# Redesigning a nanobody against a cupin protein

The target, a predicted cupin-superfamily enzyme from Serpentinimonas maccroryi: MSEHDLFRFGPLPSGEPELSRPRRDRRIAGLPLRQTWDLLDAPLQGARTFSTGLWRCEVGEWAIAFGPTEREVFTVLEGRCRIRRDDGSHVEAGPGQTIHIPPGFTGSFQVLEAVLKVYVIVE

The starting binder, a nanobody: EVQLVESGGGLVQTGDSLRLSCAASGSLESDAKMAWFRQAPGKQRELVARVRGSGRTIYADFAKVRFTISRDTAKQTVYLQMSSLRPEDTAVYYCAVKDSSGYYWGQGTQVTVSS

Here is the predicted structure of the unmutated complex.
């Protein structure tokens, strides 16, 4: 996908995803398979980047560490998840709900019911 | 566990060149990014340059002309060639790896550029 194209995607992903599982040192629960359809990854000014796509993940939980300028907004299309802070509190989202993860965030991503999400990441 | 070992920092004079190296241990995801950040006293940590597994690079504006990032995939090592160094480049330089779960950081290496 070219950064200069007008295009539509979702709600269902198509094509081959990139596959991953949380590394052992970040794994909290389960061994969830993560599927990423990174549809656009474009440069912005000042060494920043913009990316967007679709993502699926099985039930599980792993630690996350966002970069100092990395920000994500995602909307849950299917399933249910929590973004947990280091102090144990969390924000939960189900279908139609949106979560913002700020730069420098540390905590965990918990998938309660297998998730499909659309994401936008600037970093 | 991903561990990062930086080397190549030191005290140099204005106009000098310096090459930083960072080796990553552990198996990296194919799309993992390797990067250099820096942090001067009293300032926020900022991106210097980043390289993807494909070899695609991104540079901060201050680094575009004077710095070159490169990667040896077989050695899982990232380099930062810095030239025409200036006192304002004085900072702790941090190696980073970003995978699908987030960032891993090295301990940092001090670069000090004297007048």
């Amino acid at each position: 996908m070219s950064e200069h194209d007008l295009f539509r995607f979702g709600p269902l992903p198509s094509g081959e995803p990139e596959l991953s599982r949380p590394r052992r040192d970040r794994r909290i629960a389960g061994l969830p398979l993560r599927q990423t359809w990174d549809l656009l990854d474009a440069p912005l000014q000042g060494a920043r980047t913009f990316s967007t796509g679709l993502w699926r993940c099985e039930v599980g939980e792993w630690a996350i560490a966002f970069g100092p300028t990395e920000r994500e907004v995602f909307t849950v299309l299917e399933g249910r998840c929590r973004i947990r802070r280091d102090d144990g509190s969390h924000v939960e989202a189900g279908p139609g709900q949106t979560i913002h993860i700020p730069p420098g965030f540390t905590g965990s991503f918990q998938v309660l019911e297998a998730v499909l999400k659309v994401y936008v990441i600037v970093e | 566990e991903v561990q990062l070992v930086e080397s190549g920092g030191g005290l140099v004079q204005t106009g000098d060149s310096l090459r930083l190296s960072c080796a990553a241990s552990g198996s990296l995801e194919s799309d993992a990014k390797m990067a250099w950040f820096r942090q001067a006293p009293g300032k926020q940590r900022e991106l210097v340059a980043r390289v993807r597994g494909s070899g695609r690079t991104i540079y901060a504006d201050f680094a575009k002309v004077r710095f070159t990032i490169s990667r040896d995939t077989a050695k899982q090592t990232v380099y930062l060639q810095m030239s025409s160094l200036r006192p304002e480049d004085t900072a702790v330089y941090y190696c980073a790896v970003k995978d699908s779960s987030g960032y891993y950081w090295g301990q940092g290496t001090q670069v000090t550029v004297s007048s």

The target site includes strands (E18–S20, R34, D38–P43, T49, E123), loops (R21–R23, I64–G67, E70) and helical R26. Both chains are numbered sequentially, without antibody numbering. Every structure and binding effect here is computed, not measured.

## Round 1: I58M

Q: What does I to M at binder position 58, in CDR2, do?

A: Predicted binding is unchanged. Methionine keeps isoleucine's contact with target T49 and trades A47 for P43, apparently an even exchange. The starting design stays.

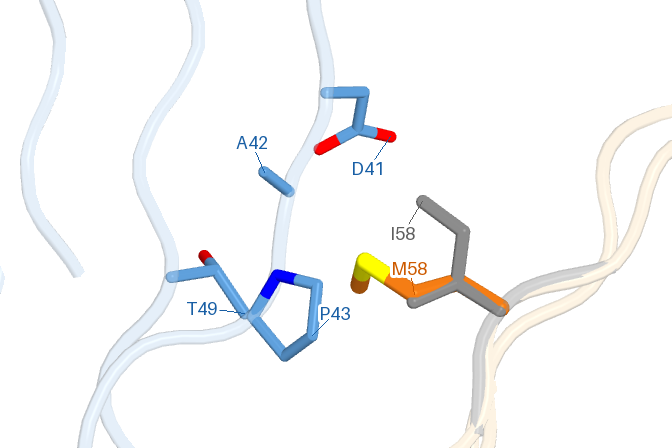
I58M near target D41–P43 and T49, with the old side chain gray, the new orange and the target blue. Only one of the repeated predictions is pictured each time, with dashes for its possible hydrogen bonds; some don't hold up in repeat predictions, and the text doesn't count them.

## Round 2: R52V and Y104I

Q: How do R to V at position 52 (CDR2) and Y to I at 104 (CDR3) fare?

A: The pair is predicted to be neutral and is dropped. Valine loses the salt bridge to target D41; isoleucine keeps target R23 but loses R26. A new hydrogen bond from binder R56 to the D41 backbone may compensate.

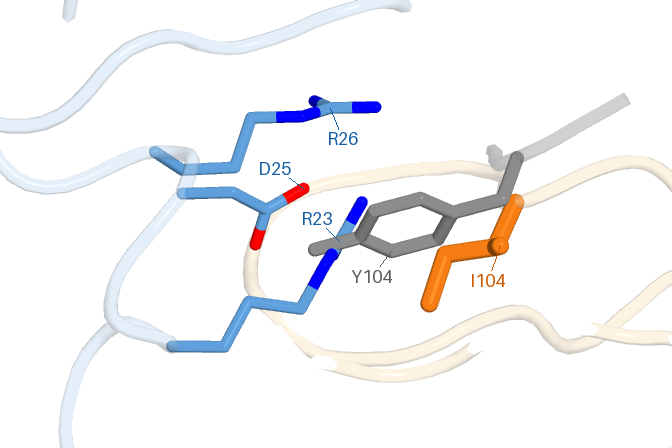
Y104I near target R23, D25 and R26.

## Round 3: K98S and S100H

Q: What about K to S at position 98 with S to H at 100, both in CDR3?

A: Predicted binding stays level, so neither is kept. Position 98 gives up its salt bridge to target E70, and position 100 its hydrogen bonds to target S20 and R34. Neither looks essential here.

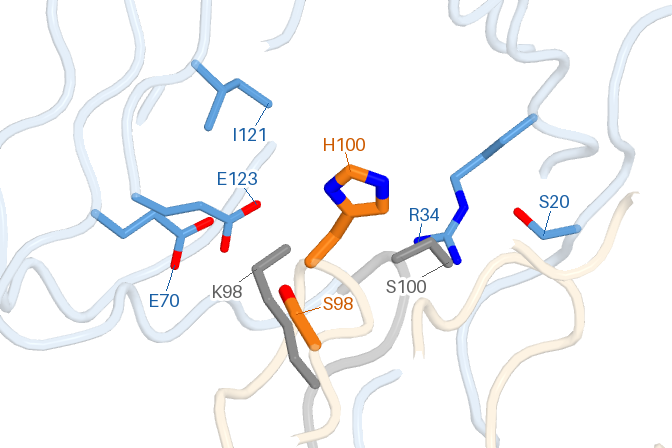
K98S and S100H near target S20, R34, E70 and E123.

## Round 4: S27A

Q: Does S to A at position 27, in CDR1, matter?

A: The replacement is predicted to be neutral and is set aside. The hydrogen bond to target R23 uses the binder's backbone, which alanine supplies too.

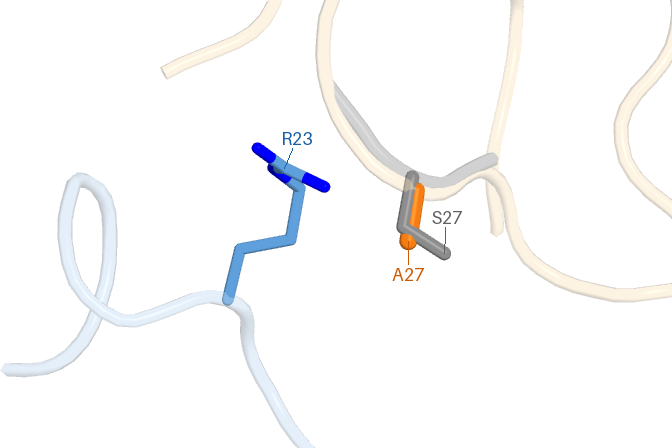
S27A beside target R23.

## Round 5: S100A

Q: What follows from S to A at position 100?

A: Predicted binding is unchanged, and serine stays. Alanine cannot make the hydroxyl's bonds to target S20 and R34, suggesting they contribute little.

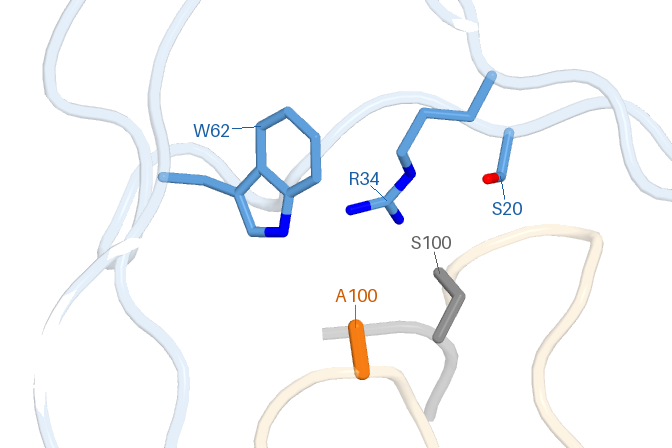
S100A near target S20, R34 and W62.

## Round 6: K98S

Q: How does K to S at position 98 fare alone?

A: It is computed to be neutral, and lysine stays. Serine loses target E70 and only grazes E123. Perhaps the salt bridge barely repays the cost of removing water from its charges.

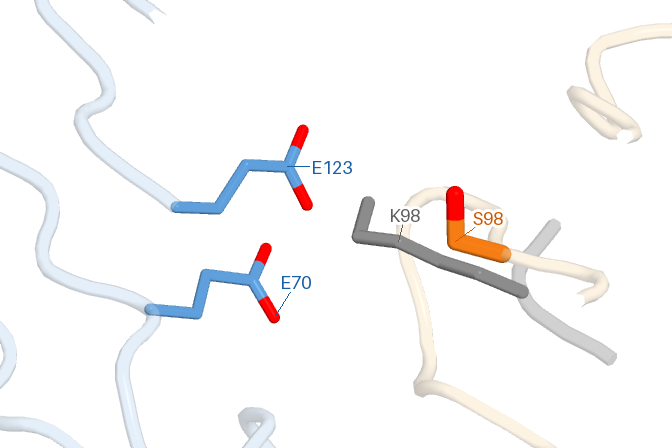
K98S near target E70 and E123.

## Round 7: I58L and G102F

Q: What happens with I to L at position 58 and G to F at 102, in CDR3?

A: The pair is strongly favored by the calculation and gives the best design so far. Leucine shifts from target A47 and T49 onto D41, A42 and P43. Phenylalanine rests against target R26 and A65, which glycine hardly reached, and binder E29 gains a salt bridge to R26. Added nonpolar burial probably helps, but neither replacement can be credited alone.

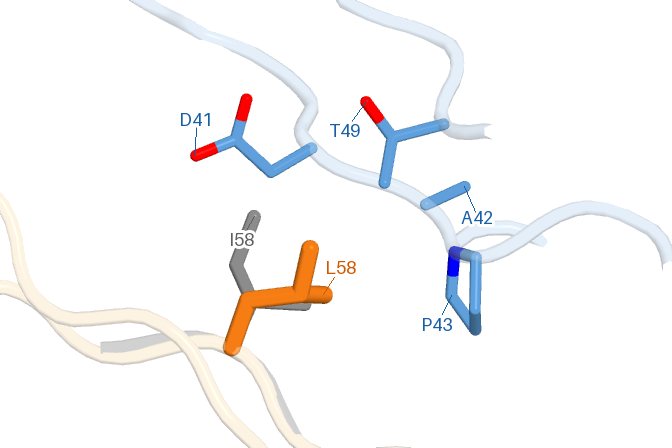
I58L near target D41–P43 and T49, with the old binder superimposed on the new pose.

## Round 8: S101F

Q: What does S to F at position 101, in CDR3, bring?

A: Predicted binding is reduced, so serine stays. Serine contacts target F66 and bonds to the A65 backbone. Phenylalanine also reaches target R34, W55, W62, I64 and F109, but binder K33 loses its salt bridge to target E123. The ring may fit only by disturbing the surrounding interface.

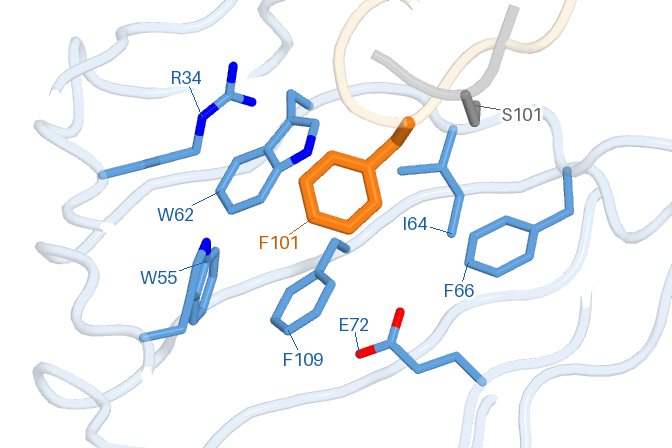
S101F among target R34, W55, W62, I64, F66 and F109.

## Round 9: S54T and Y103F

Q: How do S to T at position 54 (CDR2) and Y to F at 103 (CDR3) fare?

A: They are computed to be unfavorable and are dropped. Threonine preserves contact with target E18, while phenylalanine loses tyrosine's contact with target G67 and hydrogen bond to E123. The missing hydroxyl is a plausible, unisolated cause.

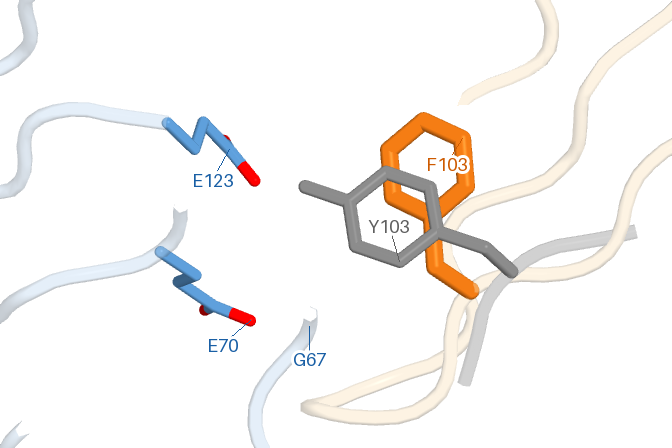
Y103F near target G67, E70 and E123.

## Round 10: R50E

Q: What is the effect of R to E at position 50, in CDR2?

A: It is predicted to be strongly deleterious; arginine stays. Arginine forms salt bridges with target D41 and E123 and a hydrogen bond with T49. Glutamate loses these and sits near D41, where like charges probably repel.

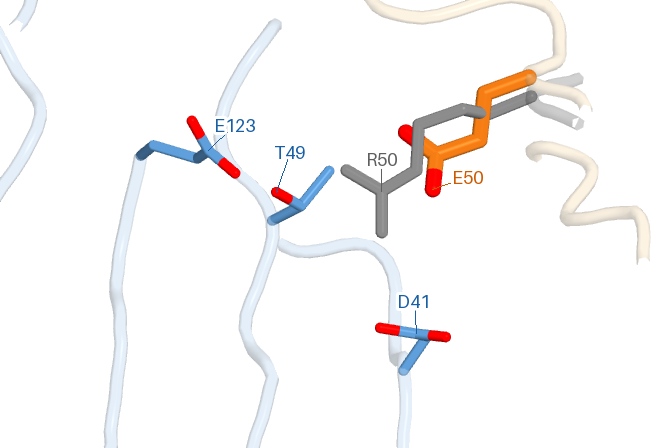
R50E near target D41, T49 and E123.

## Round 11: G53R

Q: What about G to R at position 53, in CDR2?

A: The calculation disfavors it, and glycine stays. Glycine's backbone bond to target E18 disappears, and arginine finds no lasting partner despite its complementary charge. It may be too bulky.

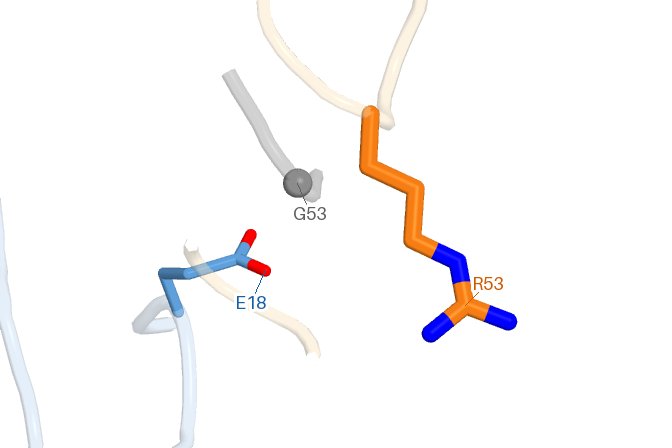
G53R near target E18.

## Round 12: S101T

Q: How does S to T at position 101 fare?

A: Predicted binding is improved, making this the best design so far. Threonine retains serine's contacts with target A65 and F66 and adds I64. An extra methyl seems to suit this hydrophobic patch better than a whole ring.

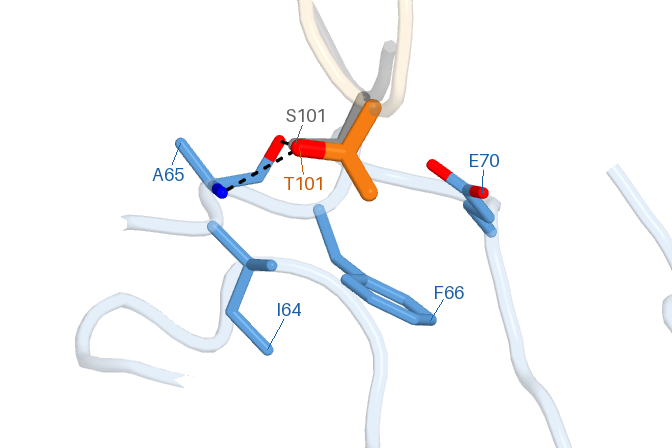
S101T near target I64, A65 and F66.

## Round 13: E29Q

Q: What does E to Q at position 29, in CDR1, do?

A: Predicted binding is sharply reduced, so glutamate stays. It contacts target P22 and R23 and forms salt bridges with R26 and R34. Glutamine loses these and moves to target S20 and R21, suggesting that the charge anchors this loop.

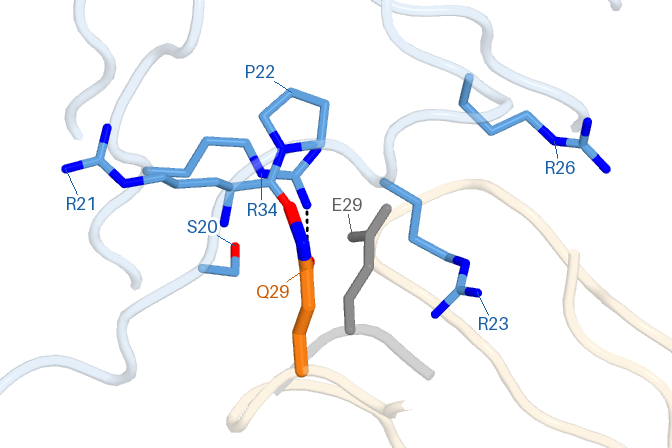
E29Q near target S20–R23, R26 and R34.

## Round 14: K98R

Q: What follows from K to R at position 98?

A: The calculation strongly disfavors it, and lysine stays. Both residues form salt bridges with target E70 and E123, so local contacts do not explain the result. Elsewhere, binder R52 and S54 lose bonds to target E18.

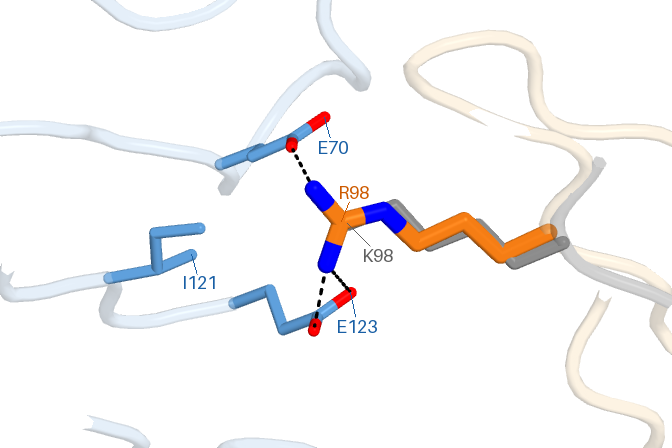
K98R near target E70, I121 and E123.

## Round 15: S100D

Q: And S to D at position 100?

A: This is computed to be highly unfavorable and is discarded. Serine now only grazes target R26 and R34. Aspartate gains a salt bridge to R34, but binder E29 loses its hold on target P22, R23 and R26. The two acids may compete for one basic patch.

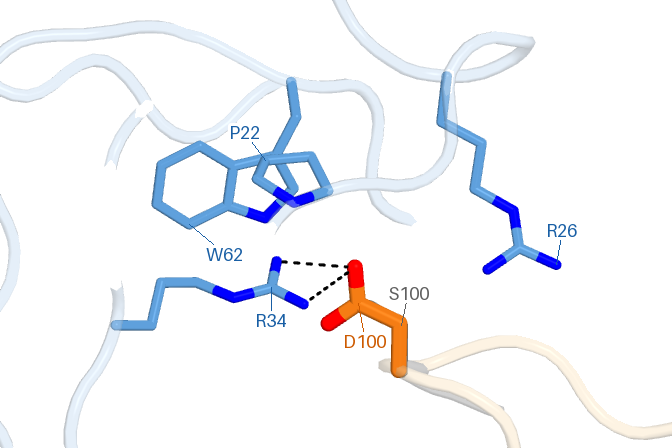
S100D near target P22, R26, R34 and W62.

## Round 16: G53A

Q: What happens with G to A at position 53?

A: It is predicted to be beneficial and becomes the best design so far. Both residues only brush target E18, although binder T101 gains packing against target A65. Contacts explain little; alanine may stiffen the loop without arginine's bulk.

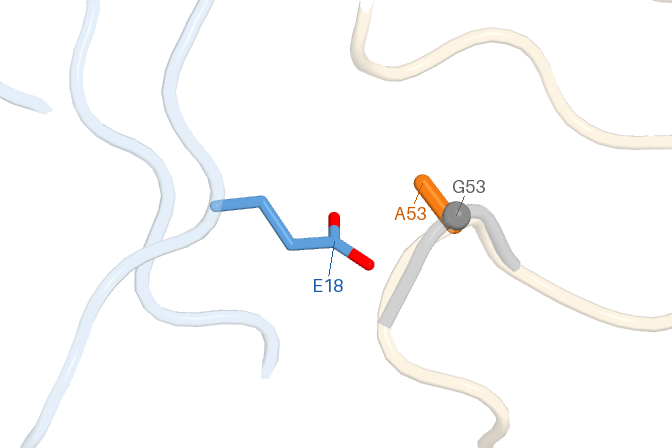
G53A near target E18.

## Round 17: L58S

Q: How does L to S at position 58 fare?

A: Predicted binding is greatly reduced; leucine stays. Leucine covers target D41–P43 and T49, whereas serine contacts A47. The pose shifts and binder E29 loses target P22, suggesting that nonpolar bulk at 58 helps seat the binder.

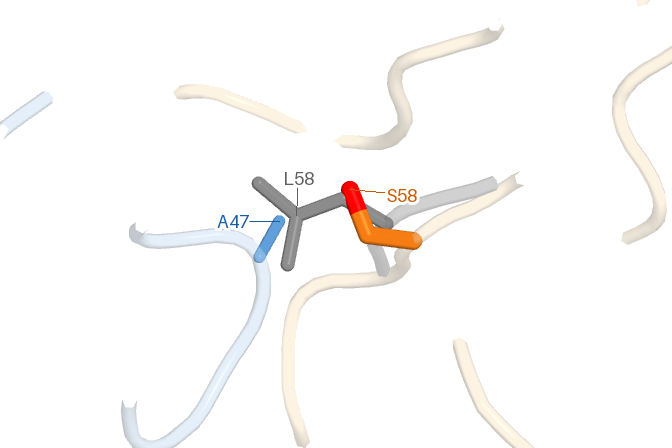
L58S near target A47, with the old binder superimposed on the new pose.

## Round 18: L58E and Y103L

Q: What do L to E at position 58 and Y to L at 103 do?

A: They are predicted to be strongly deleterious and are dropped. No reliable binding geometry emerges, so new contacts cannot be read. An acid near target D41 could be responsible, as could losing tyrosine's bond to target E123.

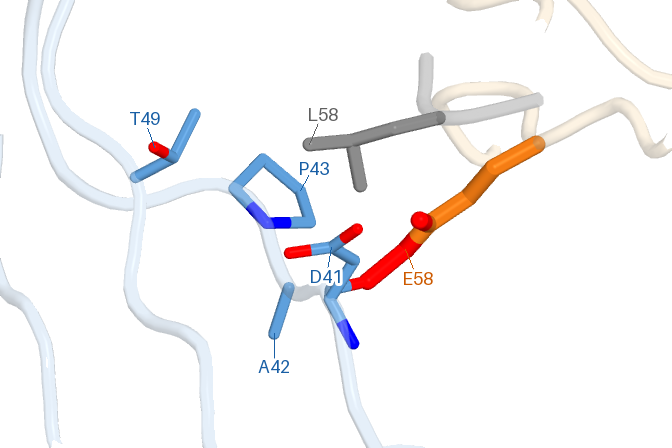
L58E with target D41–P43 and T49.

## The best design overall

The round 16 design carries G53A, I58L, S101T and G102F. Its modelled interface is confident, and its predicted binding is much improved over the start.

Its sequence: EVQLVESGGGLVQTGDSLRLSCAASGSLESDAKMAWFRQAPGKQRELVARVRASGRTLYADFAKVRFTISRDTAKQTVYLQMSSLRPEDTAVYYCAVKDSTFYYWGQGTQVTVSS

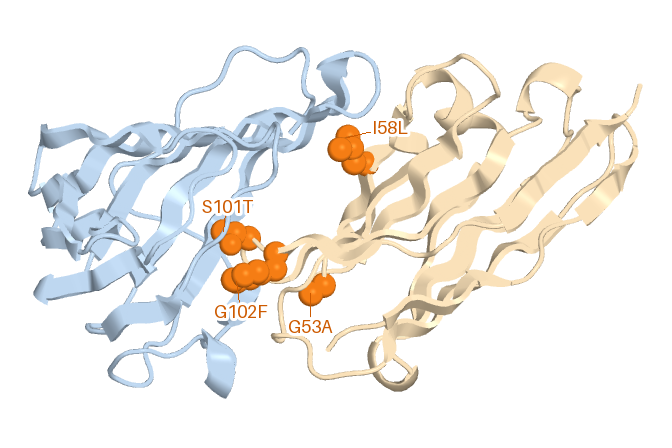
The final complex, with the target pale blue, the binder pale orange and the replaced side chains as orange spheres.

## What this target wants

The predictions favor two charged anchors on the binder: acidic E29 against target R26 and R34, and basic R50 against target D41 and E123. They also favor fitted packing: leucine at 58 over target D41–P43, threonine at 101 against I64–F66, and phenylalanine at 102 against R26 and A63–A65, though the last was never tested alone. Position 53 does best with alanine. Tyrosine at 103 seems worth keeping, on evidence from paired replacements only.

On the starting design, the calculation tolerates alanine at 27 or 100 and serine at 98. In later designs it disfavors neutralizing 29, reversing the charge at 50, serine at 58, aspartate at 100, arginine at 53 or 98, and phenylalanine at 101. A new contact can accompany weaker predicted binding when others are lost elsewhere.